# A minibinder for serine hydrolase FSH

The starting design is a 64-residue minibinder with three helices and a strand, set against serine hydrolase FSH from Pentapetalae.

Starting design: MEELLEEIEEILKESKEEGKEVANDKEKRKEFMKRIARRMLKVFDEMDEEDAEEVFIFLPLRDR

Target, possibly one domain of the protein: MENQIQLEKPRILCLHGSRSSGLILRNEIQNRWPETVLEKLDLVFLNGAYPVQGKSGVEELYDPPYYEWFQANVDFSEFTNFEECVAYIEDYMANNGPFDGFLGFSQGAVLTAALPGMQNEN

The predicted pose of the binder on its target:
């Protein structure tokens, strides 16, 4: 049970939702996902680059700090900090990799879907 | 809900295929990533909040 192979659980970079945090995402996953799944993965949680103030969807359950990856306007036609966010994630992976995959929730899932443009040739 | 999940799967398939095509063009890559992100944001915007809270996306980088 404690004697698993030391070399290779897949190492997964986890991306939290808007106005949330890596710690919050970790707690949500640990509380809601089966241990049989969690024990097979090496989950690494990254905070968005931009601390946020004010209301969060999780502030009744979790204390700050909260973070953001990027912002988009109401019709999603314009982004703020999107390219910077991508560069931030790429830099983290270069310094802390290798990673075998991504796991994203909400805004993090949006990024996860877009990341093949980054990963294929970096 | 099921139709929205199928749309997400379509978006992910297109992302993986087009990502290979734009890899060497920084401006096309920027537009590609924003286009994918916009499509995903619209899908989440159409979901009930209760359903959206159950959606996680896992993207493996290699077959390992």
């Amino acid at each position: 049970m404690e004697n698993q192979i030391q070399l290779e659980k897949p190492r997964i970079l986890c991306l939290h939702g808007s106005r949330s945090s890596g710690l919050i995402l970790r707690n949500e996953i640990q509380n809601r996902w089966p241990e049989t799944v969690l024990e097979k993965l090496d989950l690494v949680f990254l905070n968005g680059a931009y601390p946020v103030q004010g209301k969060s969807g999780v502030e009744e359950l979790y204390d700050p700090p909260y973070y953001e990856w990027f912002q988009a306007n109401v019709d999603f036609s314009e982004f703020t900090n999107f390219e910077e966010c991508v560069a931030y994630i790429e830099d983290y992976m270069a310094n802390n990799g290798p990673f075998d995959g991504f796991l994203g929730f909400s805004q993090g899932a949006v990024l996860t879907a877009a990341l093949p443009g980054m990963q294929n040739e970096n | 809900m099921e139709e929205l999940l199928e749309e997400i799967e379509e978006i992910l398939k297109e992302s993986k295929e087009e990502g290979k095509e734009v890899a060497n063009d920084k401006e096309k890559r920027k537009e590609f990533m924003k286009r994918i992100a916009r499509r995903m944001l619209k899908v989440f915007d159409e979901m009930d909040e209760e359903d959206a809270e159950e959606v996680f996306i896992f993207l493996p980088l290699r077959d390992r």

All structures and binding changes here come from computational prediction, not from measurement.

The binder's second helix lies along a hydrophobic surface formed by target F76, F79, F82, V110, A113 and A114, while its first helix meets target A113. The binder's strand and the loop after it make backbone hydrogen bonds with target G104, F102 and D100. Each candidate is made from, and compared with, the parent sequence, meaning the best design so far.

## The second helix and the aromatic patch

Q: Does the K34H, K42F candidate weaken or strengthen the predicted association with the target?

A: It does neither. Binder H34 still lies against target F79, F82 and E83, with a hydrogen bond to E83 replacing the salt bridge. Binder F42 meets target F76, as the lysine does. Neither mutation is kept.

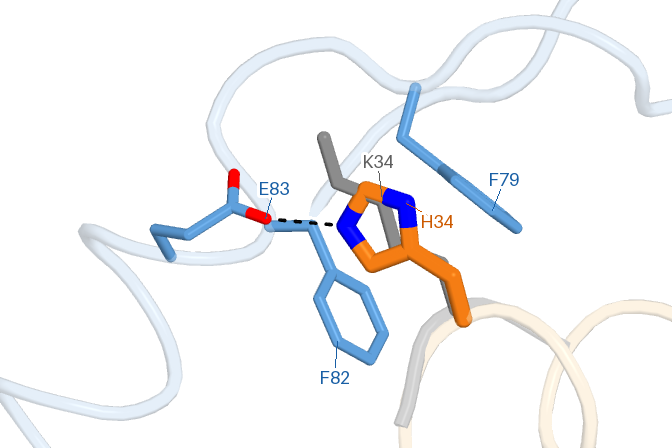
K34H is shown with the old side chain in gray, the new one in orange, and target F79, F82 and E83 in blue. Only one of the repeated predictions is pictured each time, with dashes for its possible hydrogen bonds; the text goes by what most predictions agree on, which may be fewer bonds.

## The strand and its flanks

Q: Is predicted binding enhanced by I57V with F58I?

A: No, it is essentially unaltered, and the parent sequence stands. Binder V57 keeps the backbone hydrogen bond to target G104 and the contacts with target A109 and T112. Binder position 58 trades target I12 for L103.

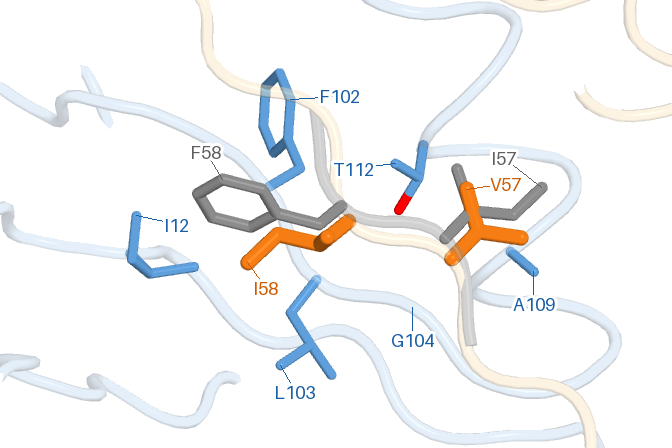
I57V and F58I appear with target I12, F102, L103, G104, A109 and T112.

Q: After the F58I and L61A mutations, does predicted binding go down?

A: No, it stays level. Binder position 58 again shifts from target I12 to L103. In the following loop, binder A61 gives up the leucine's contacts with target G101 and F102 but holds its backbone bond to target D100. The pair is not carried forward.

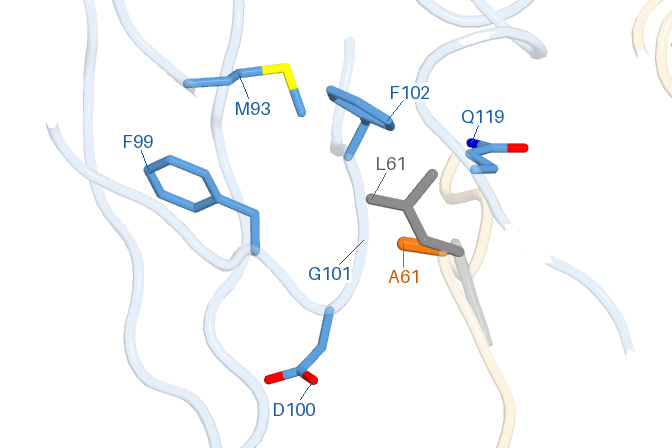
L61A is shown near target F99, D100, G101 and F102.

Q: Does K16E with F56P weaken or strengthen the modelled association?

A: Neither, so both are set aside. Binder position 16, in the first helix, only grazes target P116 with either charge. On the strand, binder F56 contacts target I29, W33, L103 and F105, whereas proline retains only F105. This suggests that the ring's broad contact brings little net benefit.

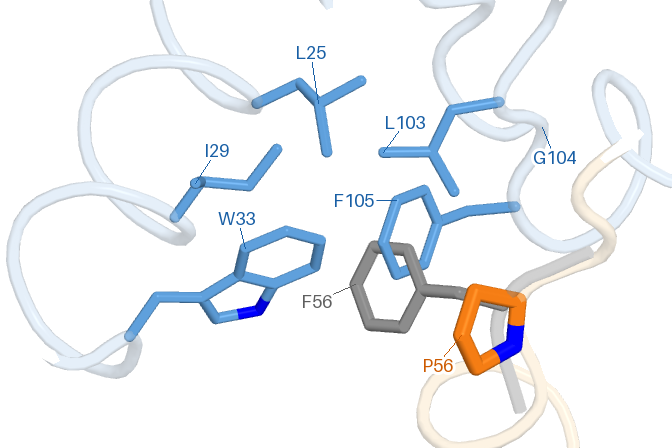
F56P is drawn with target I29, W33, L103 and F105.

Q: Is computed binding enhanced by I57A?

A: No, it is about the same, and isoleucine stays. Alanine still reaches target A109 and T112 and preserves the backbone bond to target G104, so bulk seems unnecessary at this strand position.

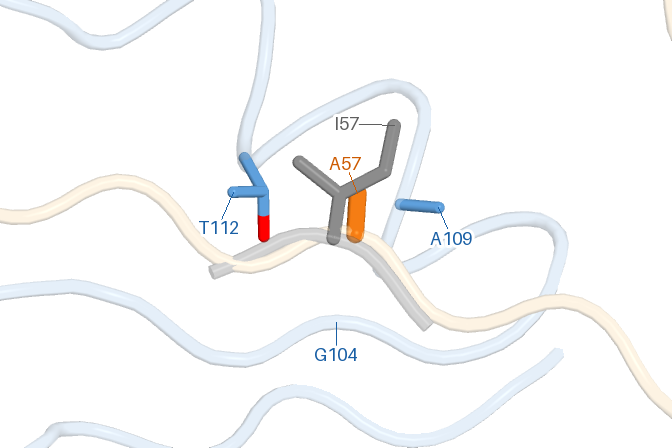
I57A is shown beside target G104, A109 and T112.

Q: With A52L and V55L in place, is binding expected to drop?

A: No, it holds steady. Binder position 52, in the third helix, and position 55, in the next loop, only skim the region around target F105 before and after. The larger side chains apparently find nothing to fill, and neither is kept.

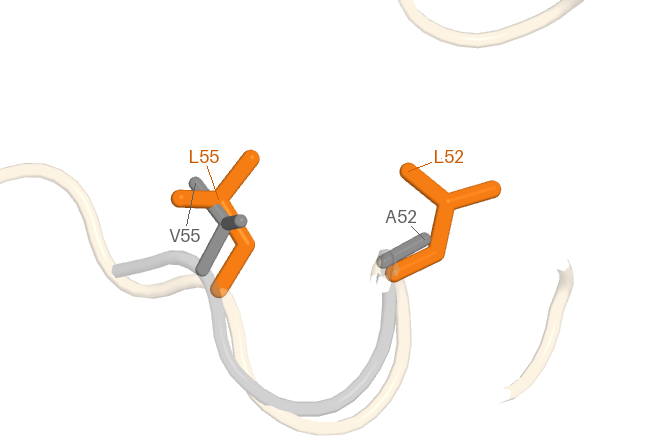
V55L and A52L are shown with no target residue close enough to draw.

Q: Does I57S weaken or strengthen the predicted association?

A: It weakens it, and is dropped. Serine keeps the contacts with target G104, A109 and T112, so these alone do not explain the loss. Since valine and alanine are tolerated, a likely cause is the cost of partly burying a polar hydroxyl.

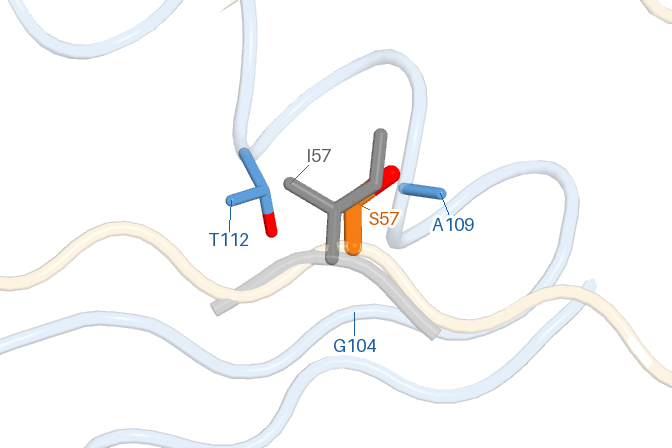
I57S appears beside target G104, A109 and T112.

## Around target P116 and F105

Q: Is predicted binding enhanced by G19I with F56S?

A: Yes, greatly. In the first helix, binder G19 hardly reaches the target, while isoleucine rests on target P116, a good nonpolar partner. Binder S56 keeps target F105 and releases target I29, W33 and L103. Elsewhere, binder E49 gains a salt bridge with target K55. Replacing glycine may also steady the helix, but this candidate cannot divide the credit between its mutations. It becomes the parent sequence.

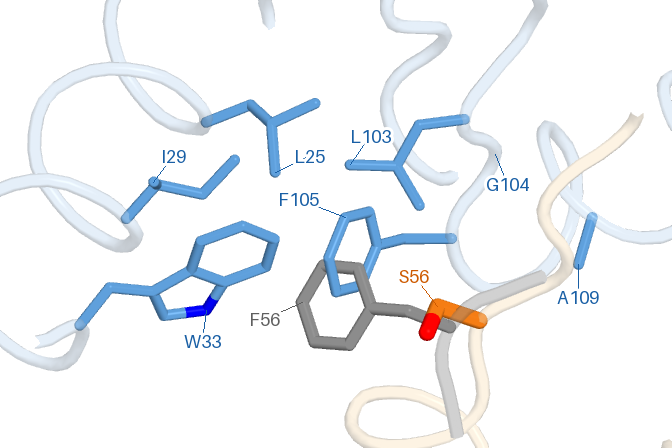
F56S is shown among target I29, W33, L103 and F105.

Q: After the M33R mutation, does computed binding go down?

A: No, it goes up. In the second helix, binder M33 contacts target F82, V86, A114, G117 and M118. Arginine keeps target F82 and A114, adds L115, hydrogen-bonds to the backbone of A114 and P116, and forms a salt bridge with E121. Its long stem seems to suit the hydrophobic surface while its charged tip finds polar partners at the edge. M33R joins G19I and F56S in the parent sequence.

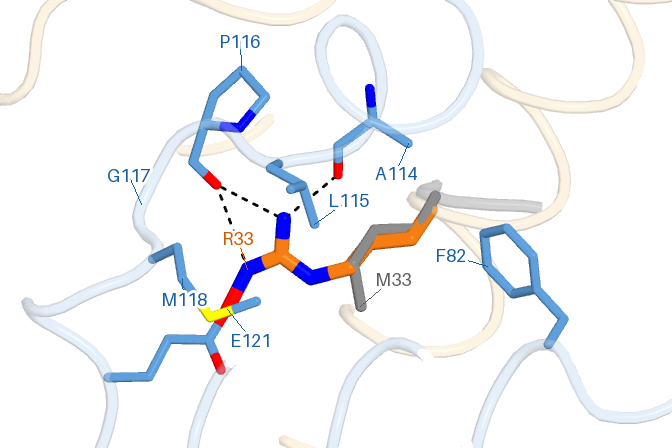
M33R is drawn with target F82, A114, L115, P116 and E121.

## Side chains along the strand

Q: Does S56L weaken or strengthen the modelled association?

A: It weakens it, so serine stays. Leucine keeps target F105 and adds target W33, which shows that more contact need not mean a better prediction. A bulky hydrophobic residue may fit this end of the strand less comfortably than a small one.

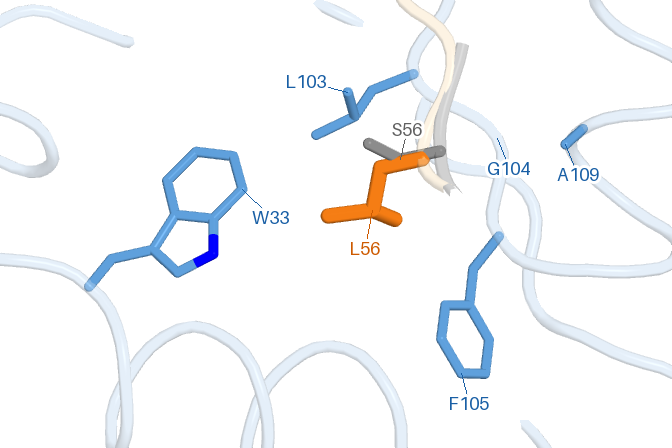
S56L appears with target W33, L103 and F105.

Q: Is predicted binding enhanced by S56L with L61A?

A: No, it is greatly diminished, and the pair is discarded. Binder L56 adds target W33 and L103. Binder A61 keeps its backbone bond to target D100 but loses contact with target F99, F102 and Q119. The drop exceeds that for S56L alone, suggesting that binder L61 helps anchor this parent sequence.

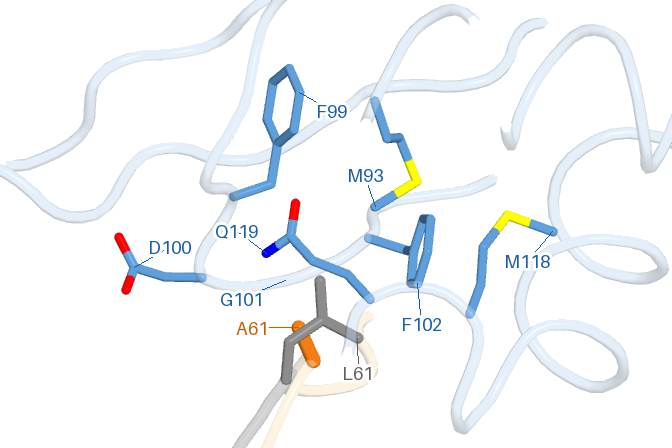
L61A is shown with target F99, D100, G101, F102 and Q119.

Q: When F58I and L61A are made in the current parent sequence, does predicted binding fall?

A: Yes, sharply, and neither is kept. Binder I58 loses target I12 and only brushes target F102 and L103, while binder A61 loses target F99. The same pair is neutral in the starting design, where binder L61 has a narrower footprint. Tolerance in one background evidently need not transfer to another.

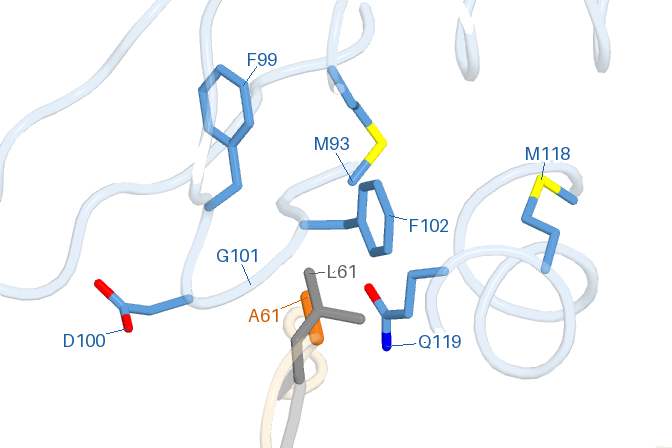
L61A is drawn near target F99, D100, G101, F102 and Q119.

Q: Does L59A weaken or strengthen the computed association?

A: It weakens it greatly, so leucine stays. Binder L59 nestles against target F102, L115 and P116, while alanine keeps only the backbone bond to F102. Strand pairing alone appears insufficient here without a side chain to fill the adjoining hydrophobic space.

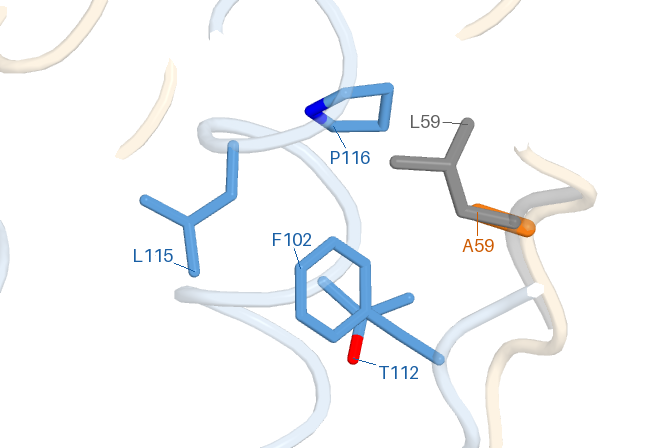
L59A appears among target F102, T112, L115 and P116.

## The helical face and its neighbors

Q: Is modelled binding enhanced by F44Y?

A: No, it is diminished, and phenylalanine stays. In the second helix, binder F44 touches target S106 and V110. Tyrosine exchanges target V110 for A109, and the backbone bond between binder V55 and target S106 disappears. Accommodating the added hydroxyl may shift the ring and disturb the nearby loop.

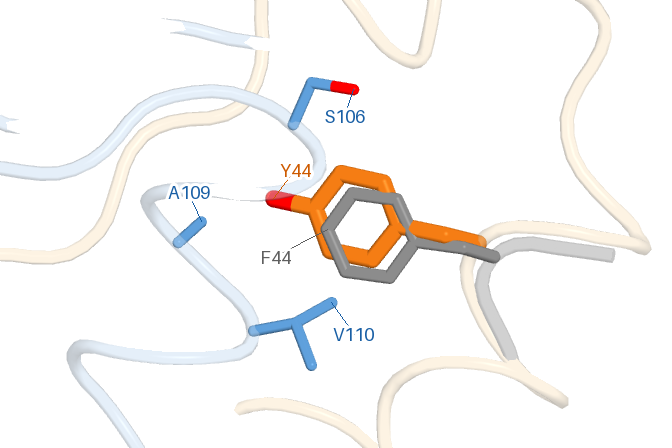
F44Y is shown beside target S106, A109 and V110.

Q: After the R38Q and F58I mutations, is binding expected to go down?

A: Yes, by a large margin. Binder Q38, in the second helix, keeps the hydrogen bond to the backbone of target F76 but no longer packs against that residue. Binder I58 loses target I12, and binder R33 loses its hydrogen bonds to the target backbone. Either mutation or both could be responsible, and neither is kept.

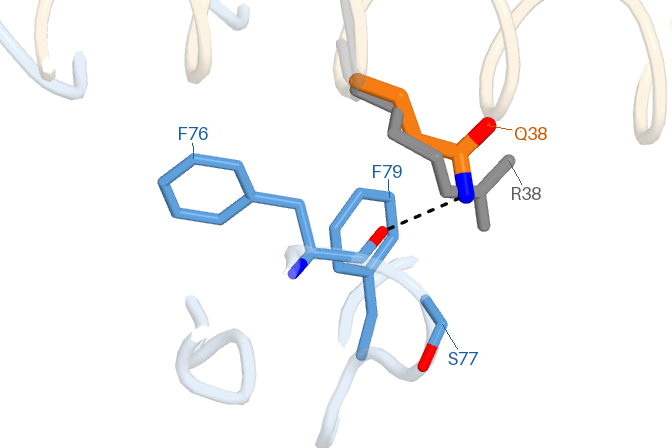
R38Q is drawn with target F76, S77 and F79.

Q: Does I19A weaken or strengthen the predicted association?

A: It weakens it, so isoleucine remains. In this parent sequence, binder I19 spans target P116 and G117. Alanine reaches only P116, and binder R33 loses its hydrogen bond to that residue's backbone. This single mutation supports a role for the larger side chain in holding the target loop.

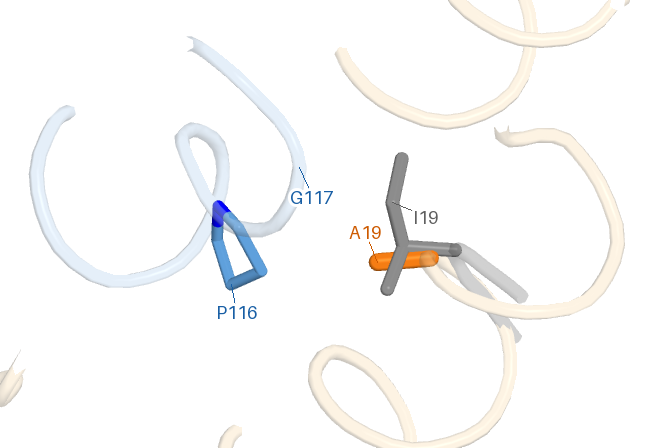
I19A appears next to target P116 and G117.

Q: Is computed binding enhanced by R33L with K34A?

A: No, it is much diminished, and the parent sequence stands. Binder L33 contacts target F82, A114 and M118 but cannot make arginine's hydrogen bonds or its salt bridge to target E121. Binder A34 loses target F79 and the salt bridge to target E83. The missing polar interactions probably matter, though the two effects are not separated.

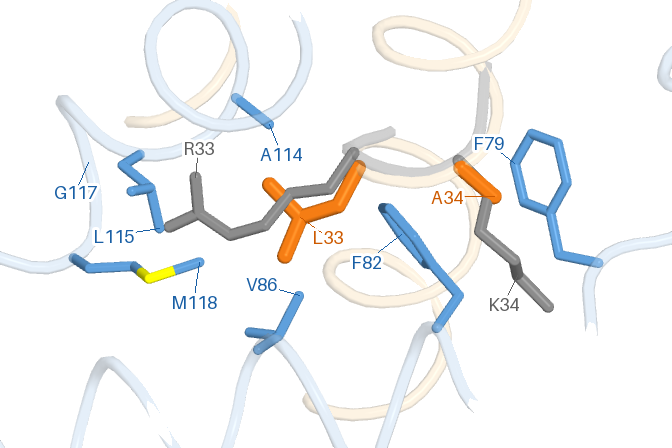
R33L and K34A are shown with target F79, F82, A114 and M118.

Q: After the K34Y mutation, does predicted binding decline?

A: Yes, it declines, and lysine stays. Tyrosine keeps target F79 and F82 but replaces the salt bridge to target E83 with a hydrogen bond. Histidine makes a similar exchange without penalty alongside K42F in the starting design, so charge may not be the whole explanation. Here binder R33 also loses its bonds to the target backbone, suggesting that the ring unsettles its neighbor.

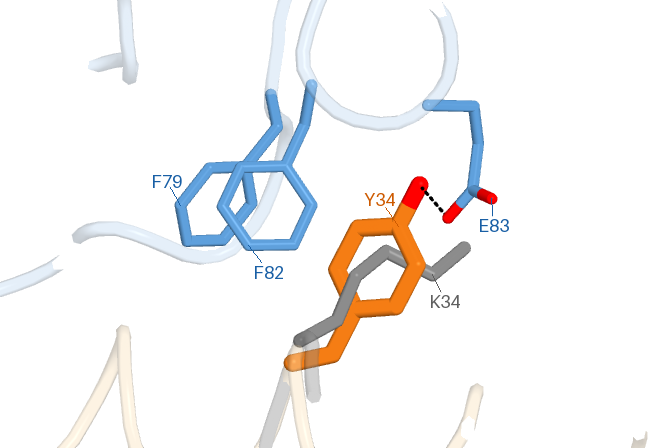
K34Y is drawn beside target F79, F82 and E83.

## The binder's tail

Q: Does R64H weaken or strengthen the modelled association?

A: It does neither, and is not kept. Binder R64 only grazes target D100, and histidine has no stable target contact, so there seems little to lose at this position.

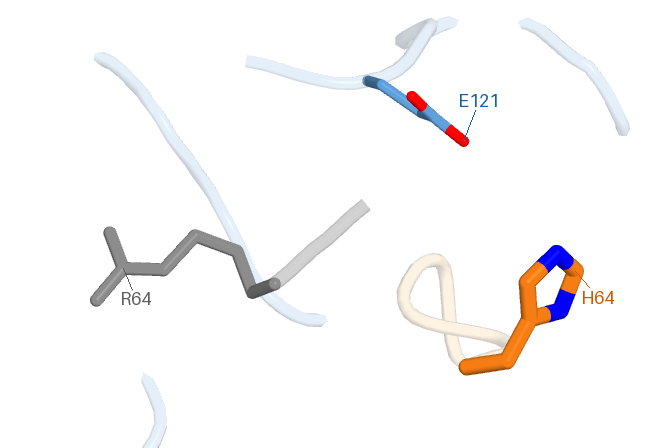
R64H is shown with target E121, with the old binder laid onto the new pose.

## The whole interface

The best design carries G19I, M33R and F56S. Its predicted binding is far better than that of the starting design, and its interface is modelled with confidence.

Best design: MEELLEEIEEILKESKEEIKEVANDKEKRKEFRKRIARRMLKVFDEMDEEDAEEVSIFLPLRDR

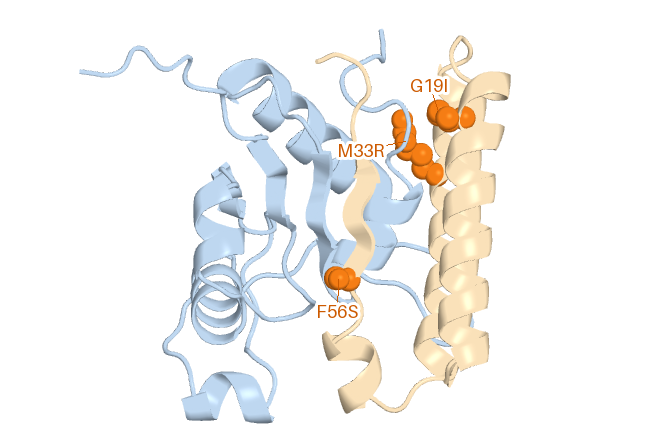
The whole final complex shows the target in pale blue, the binder in pale orange, and the side chains that differ from the start as orange spheres.

The predictions favor a strand paired with the target backbone and supported by hydrophobic side chains. Binder L59, against target F102, L115 and P116, is the clearest anchor. Binder F58 and L61 also look worth keeping, though the evidence comes from paired mutations and depends on the background. Binder position 57 favors a nonpolar residue, even a small one, while position 56 does better with serine than with leucine.

On the binder's helices, the predictions favor a substantial nonpolar side chain at position 19 against target P116, and phenylalanine at position 44 against target V110. Long, positively charged residues suit the border of the aromatic patch: binder R33 reaches target E121 and the nearby backbone, binder K34 pairs with target E83, and binder R38, tested only in a pair, lies on target F76 and F79.

The changes to avoid, by these predictions, are shortening binder I19 or L59, introducing a hydroxyl at binder position 44 or 57, and trading the charged residues at binder positions 33 and 34 for hydrophobic ones.